# Mutating a minibinder against a Flavobacterium nucleotidyltransferase domain-containing protein

The target is a nucleotidyltransferase domain-containing protein from Flavobacterium sp.

Target sequence: MYTIKKLHTHIQNFLSELEVNNFVISRVVLFGSYAKGGVHENSDIDLAIWLKNYTDQQQDFLSKISAKFYPINAKFYDANETEEEDPFVGIIEQTGKELPIENIKKTTLWT

Starting binder sequence: PRMPPEQAREIVRALLEAAREDPIEAWRVYDRYWKELGREYREDLKEIWRGVMRYWERRYRRREEREERQ

The predicted pose of the binder on its target:
């Protein structure tokens, strides 16, 4: 179970790792129990992440990066897709909380 | 190679059962299969996910239309 400070730090570290691997992050939404309540000891940190340079062929690589940041469970979307036909996006948007991306850049100045 | 039909049916069943309770649980089941299956089945698994989510949307879209009429 993550405190708010630990949660944000862990998410920031994950998003920074994506940028180090040359992914361009457009949007991040925290969803699931950390956004809607009902957090328990083993709850995942559910993130939806839109990438400007997304391709389906990168899903395995993205999964390997995500595995380093247990218990983050990330779903990736193409930021350039103009059709919002995945019904799961609607669920994410209705239950989730948008995270400000600019905080990631502030942490890179720290180190 | 294509996923054997019995294996595909089993995954569809598992995803639909999870989605009945919570579509987020269906996504967690999908992610587990994605990590456990060989790379040769990844395209089949993606097709299964899309089909399950389209079925789920039609089921819930009909409910929303009924609720709007009330």
């Amino acid at each position: 179970m993550y405190t708010i400070k630990k949660l944000h730090t862990h998410i920031q570290n994950f998003l920074s790792e994506l940028e180090v691997n040359n992914f361009v992050i457009s949007r991040v939404v925290l969803f699931g129990s950390y956004a809607k309540g009902g957090v328990h000891e083993n709850s995942d940190i559910d993130l939806a992440i839109w990438l400007k340079n997304y391709t389906d062929q990168q899903q395995d690589f993205l999964s390997k990066i995500s595995a380093k940041f247990y218990p983050i469970n990330a779903k990736f979307y193409d930021a350039n897709e103009t059709e919002e036909e995945d019904p799961f996006v609607g669920i994410i948007e209705q239950t989730g909380k948008e995270l400000p991306i600019e905080n990631i850049k502030k942490t890179t100045l720290w180190t | 190679p294509r996923m054997p039909p019995e294996q595909a049916r089993e995954i569809v069943r598992a995803l639909l059962e999870a989605a009945r309770e919570d579509p987020i649980e269906a996504w967690r089941v999908y992610d587990r299969y994605w990590k456990e299956l060989g790379r040769e089945y990844r395209e089949d698994l993606k097709e299964i996910w899309r089909g399950v989510m389209r079925y789920w949307e039609r089921r819930y879209r009909r409910r929303e239309e009924r609720e709007e009429r009330q």

All structures and binding effects described here are inferred by computation, not observed in experiments.

## 1. What does R28K/K35F do to the starting design?

R28K/K35F ranks about level with the start and is not kept. In the binder's second helix, R28 forms salt bridges with target D44 and D46, while the shorter lysine pairs only with D44. On the same helix, K35 grazes target S63, and phenylalanine rests more fully against it. A loss and a gain may cancel, or neither may matter much.

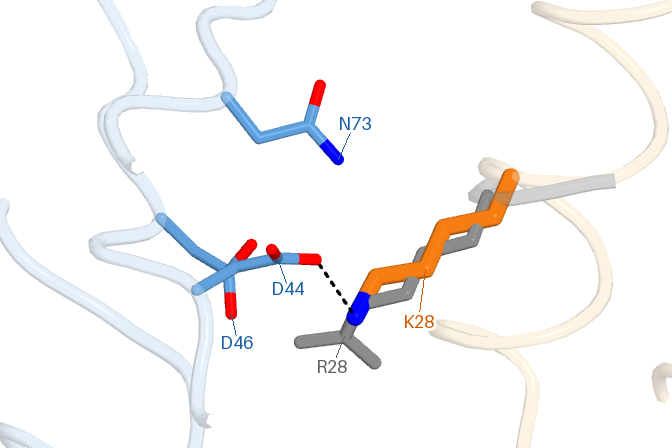
R28K beside target D44, D46 and N73, with the old side chain gray, the new one orange and the target's residues blue. Here and below, any dashes link polar atoms that lie close in one sampled model; the discussion ignores those that don't recur across predictions.

## 2. How does P23L/W49Q fare?

P23L/W49Q ranks lower than the start. Binder P23, in the second helix, lies against target F88 and I91, and W49, in the third, also meets F88. The variant cannot be placed reliably, so its contacts are unknown. Polar glutamine may cover F88 poorly, or leucine may fit less well than compact proline.

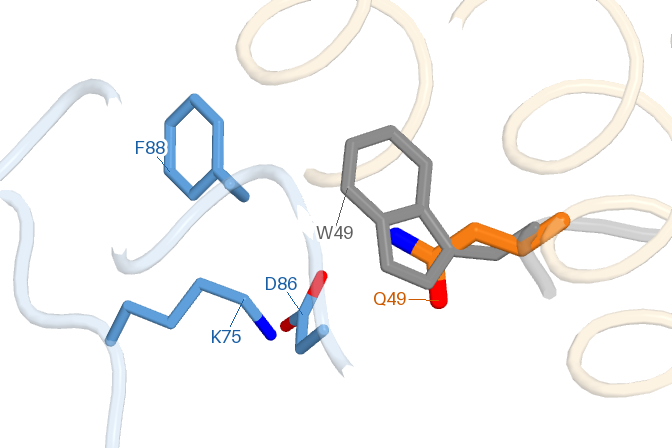
W49Q near target K75, D86 and F88, with the variant overlaid on the earlier design's pose.

## 3. What happens with I24D/E57W?

This pair is computed to be unfavorable, and the binder's position becomes uncertain. Its I24, in the second helix, normally touches target F31 and F88, while E57, in the third, meets target P87. Burying an aspartate against aromatic rings is plausibly costly, but the bulky tryptophan could also contribute.

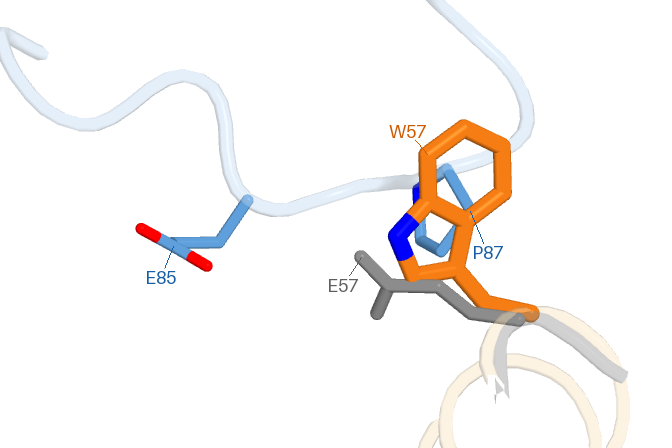
E57W near target E85 and P87, with the variant superimposed on the earlier design's pose.

## 4. Where does I24L/R28A rank?

I24L/R28A ranks below the start, with no dependable binding arrangement. Leucine keeps binder position 24 hydrophobic but changes the shape offered to target F31 and F88. Alanine at 28 cannot make arginine's salt bridges to target D44 and D46. Leaving those acids without a partner is a reasonable explanation, though neither mutation is tested alone.

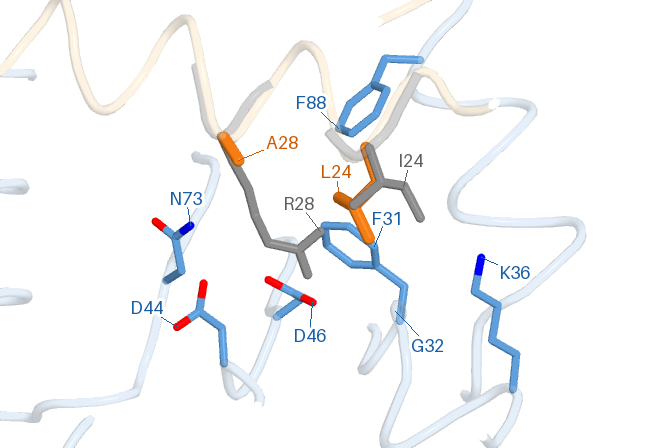
I24L/R28A overlaid on the earlier design's pose, with target F31, G32, K36, D44, D46, N73 and F88.

## 5. What is the effect of D22S/I24F?

D22S/I24F is predicted to diminish binding, and its placement is unresolved. Serine removes the charge with which binder D22, in a loop, pairs with target K36. Phenylalanine may crowd the space beside target F31 and F88. Charged, similarly sized and larger replacements for I24 have all ranked lower, which suggests a preference for isoleucine, although each comes with another mutation.

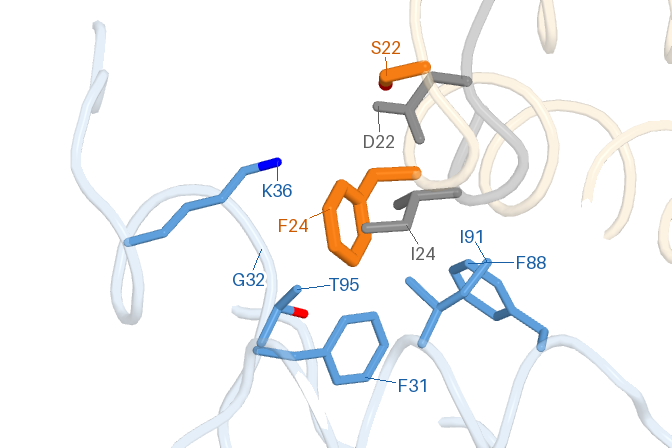
D22S/I24F with target F31, G32, K36, F88, I91 and T95.

## 6. How does K35Q/K46E compare with the start?

The design ranks lower and yields no trustworthy pose. Binder K35 has only a marginal contact with target S63, whereas K46, in the third helix, forms a salt bridge with target D56. Glutamate would turn that attraction into repulsion, making K46E the likelier cause.

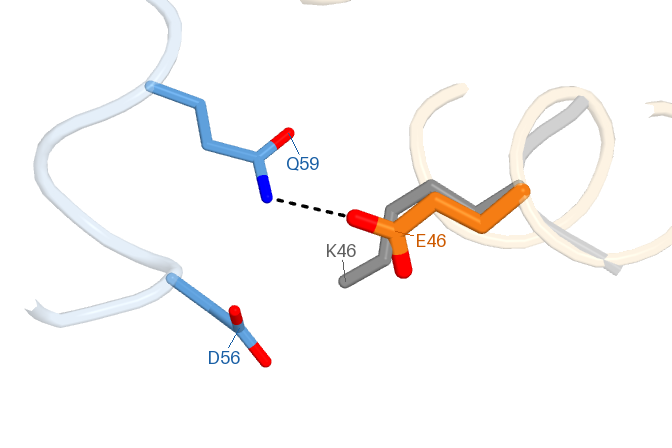
K46E beside target D56 and Q59.

## 7. What comes of R28K/G38P?

R28K/G38P is computed to be favorable and becomes the best design so far. Here the binder's K28 lies against target D44 and keeps the salt bridges to both D44 and D46. Position 38, in the loop between the second and third helices, has no lasting target contact as either residue. Proline may stiffen that loop and steady the helices. The level result with R28K in design 1 fits this idea, but does not isolate G38P.

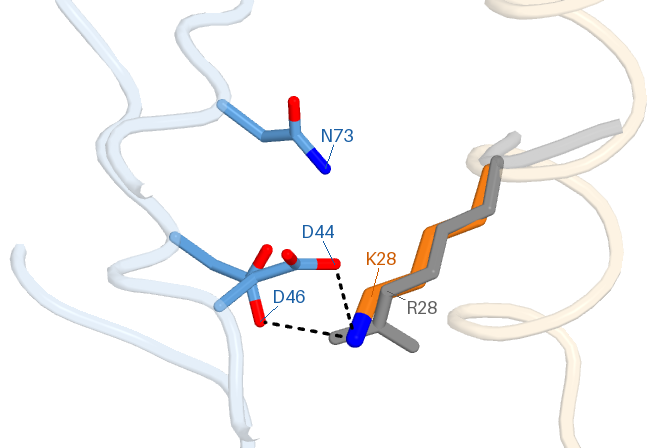
R28K with target D44, D46 and N73.

## 8. What does adding E21R/W56Y do?

E21R/W56Y is predicted to boost binding over design 7, and both mutations are carried forward. Binder position 21, in the first helix, makes no persistent target contact before or after. In the third helix, tyrosine takes over tryptophan's contact with target I91. Elsewhere, binder W34 gains a hydrogen bond to target Q59, and W49 gains one to target D86. The binder may settle differently, or its added positive charge may suit this acidic surface.

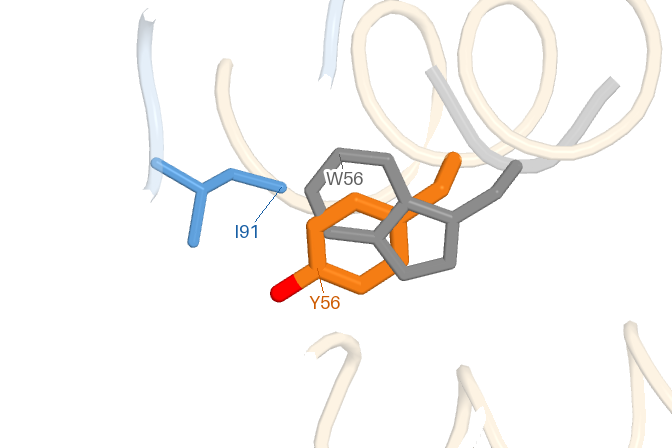
W56Y next to target I91.

## 9. How does D22L/R39K turn out?

It ranks far below design 8, the best design so far, and cannot be positioned with confidence. Leucine abolishes the salt bridge from binder D22 to target K36. Lysine keeps the charge of R39, in the third helix, but may lack the reach to pair as well with target D60. Both designs that replace D22 rank lower, though neither changes it alone.

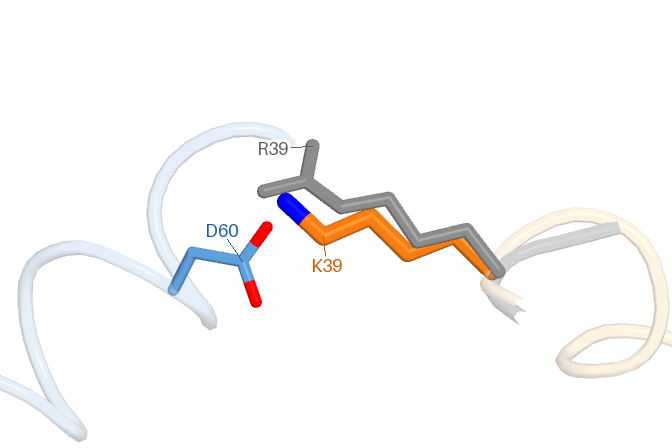
R39K near target D60, with the variant laid over the earlier design's pose.

## 10. What follows from Y56W/Y60R?

Y56W/Y60R leaves the ranking essentially unchanged, so design 8 stays. The restored tryptophan touches target I91 as tyrosine does, and binder position 60, further along the third helix, has no stable target contact either way. Either aromatic residue seems acceptable at 56, which cautions against crediting tyrosine alone for design 8.

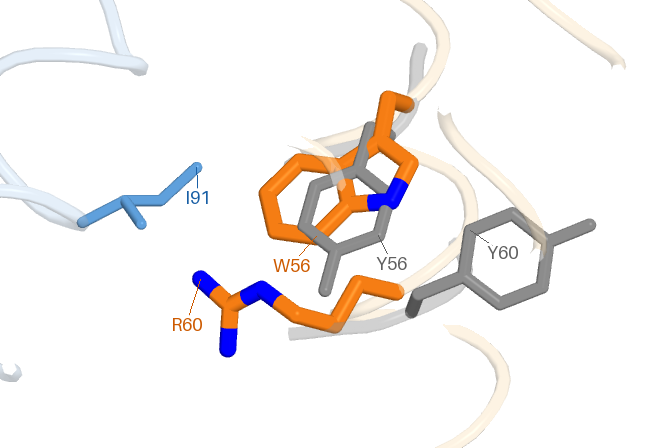
Y56W/Y60R with target I91.

## 11. What does R42K do by itself?

R42K is computed to be unfavorable relative to design 8. In the binder's third helix, lysine preserves arginine's salt bridge to target D60, but binder W34 loses its contact with target S63. Arginine's broad, flat charged group may hold this region in a better geometry. Keeping the charge is not enough at this position.

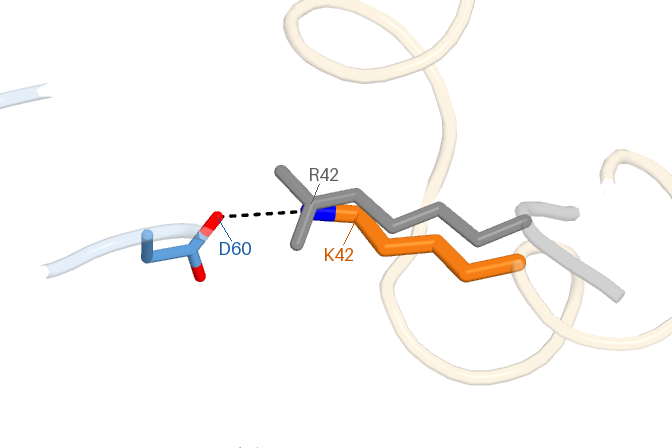
R42K beside target D60.

## 12. How does W27F/R61I compare with design 8?

W27F/R61I is predicted to diminish binding greatly, and no reliable pose emerges. Binder W27, in the second helix, nestles among target F31, D46, N73, A74, K75 and F88, whereas R61, in the third, only brushes target Q94. The smaller phenylalanine probably underfills the site that tryptophan occupies, although R61I may share responsibility.

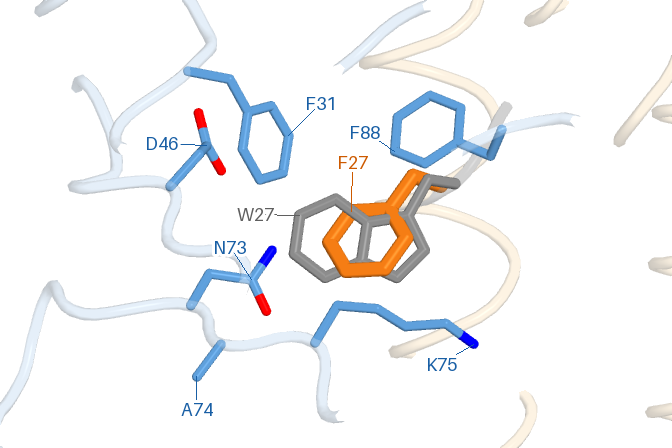
W27F among target F31, D46, N73, A74, K75 and F88.

## 13. What happens with P23Y alone?

P23Y ranks much lower than design 8, leaving the binder's placement in doubt. Proline sits against target I91 at the beginning of the binder's second helix, where its rigid ring suits the backbone. Tyrosine may be too large or may loosen that turn. Together with design 2, this suggests that a bigger side chain is unwelcome here.

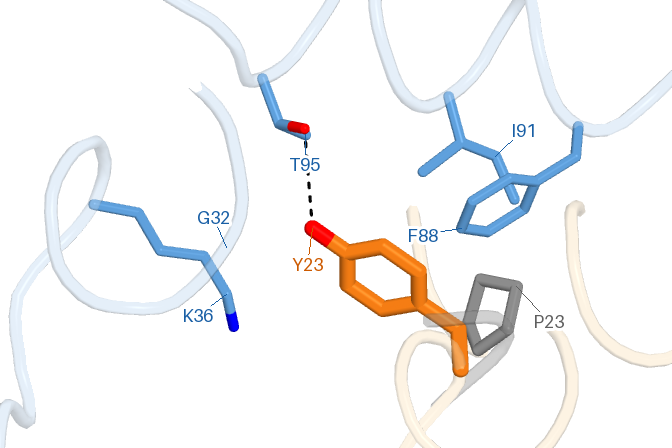
P23Y with target G32, K36, F88, I91 and T95.

## 14. What is the result of E57V?

E57V ranks higher than design 8 and becomes the best design so far. Glutamate in the binder's third helix only skims target P87, while valine sits against both P87 and I91. A small nonpolar residue appears to suit this hydrophobic patch better than a charge or, perhaps, the tryptophan of design 3.

Other contacts shift too. Binder R50 gains a salt bridge to target E81 and a hydrogen bond to the backbone of E85. Binder W34 now touches target D56, but gives up its hydrogen bond to Q59 and its contact with S63.

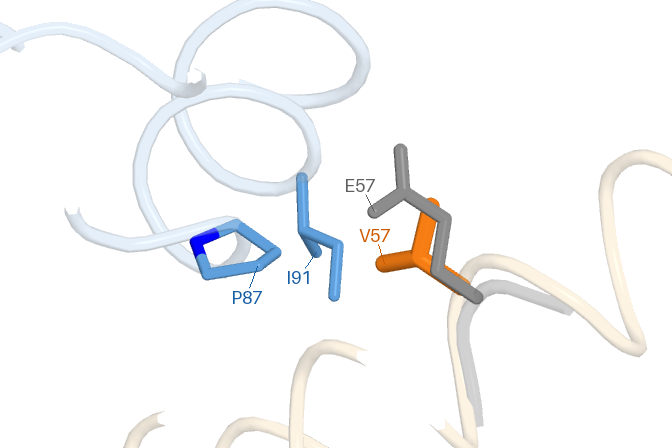
E57V next to target P87 and I91.

## 15. Where does R20E/V29A stand?

R20E/V29A is computed to be strongly unfavorable compared with design 14. Binder positions 20 and 29, in the first and second helices, have no consistent target contact before or after, so contacts do not explain the drop. Alanine might weaken the binder's own packing, or the charge reversal might be a poor match for the acidic target surface.

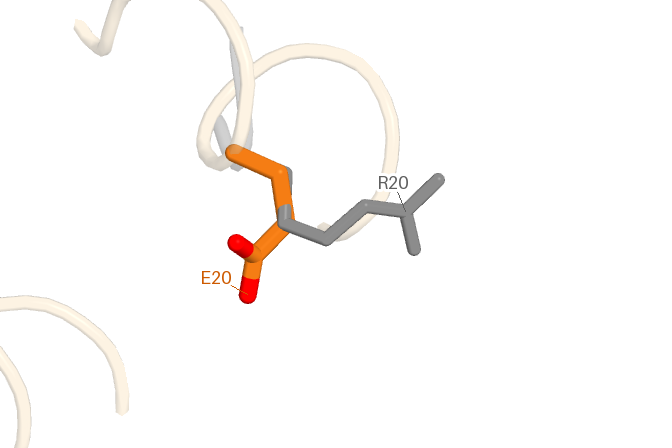
R20E, with no target residue close enough to be drawn.

## 16. What does K35F/Y60Q do?

K35F/Y60Q is predicted to boost binding over design 14 and is kept. Where binder K35 makes only glancing contact with target S63, phenylalanine lies across both D60 and S63. Position 60 of the binder still makes no sustained contact. The broader ring contact may help, but K35F also appears in design 1 without a net gain, so the surrounding mutations or Y60Q may matter.

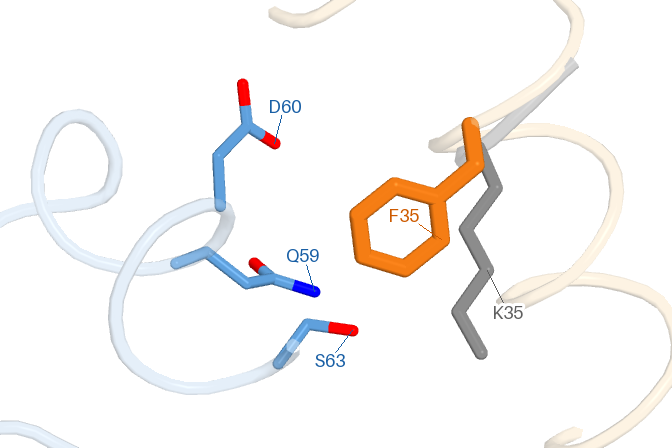
K35F with target Q59, D60 and S63.

## What does this target want from a binder?

Design 16 is the best overall, ranking far above the start with a confidently modelled interface. It carries E21R/R28K/K35F/G38P/W56Y/E57V/Y60Q.

Final binder sequence: PRMPPEQAREIVRALLEAARRDPIEAWKVYDRYWFELPREYREDLKEIWRGVMRYYVRRQRRREEREERQ

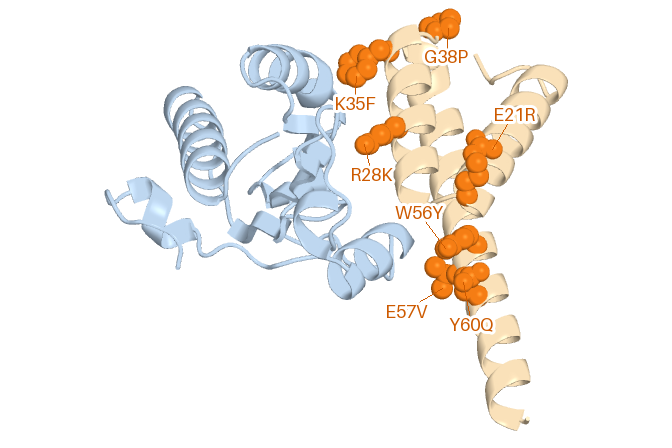
The whole final complex, with the target pale blue, the binder pale orange and side chains that differ from the start as orange spheres.

The predictions favor a hydrophobic center, with binder W27 filling the site between target F31, K75 and F88, and I24 against F31. Binder W49 and M53 cover target F88, while compact P23, an aromatic residue at 56 and a small nonpolar V57 gather around target I91. The binder's W34 and F35 lie along the target helix running from D56 to S63.

Around this center, the predictions favor positive side chains facing the target's acids: K28 for D44 and D46, R39 and R42 for D60, K46 for D56, and R50 for E81. Position 42 prefers arginine to lysine. Proline in the binder's loop at 38 may help indirectly.

The clearest changes to avoid are tyrosine at binder position 23 and lysine at 42, each tested alone. Paired mutations also argue against shrinking W27, replacing I24 or D22, and removing the positive charge at 28 or 46, although D22's salt bridge is absent from the final model. R20E/V29A warns that even residues away from the interface can matter to predicted binding.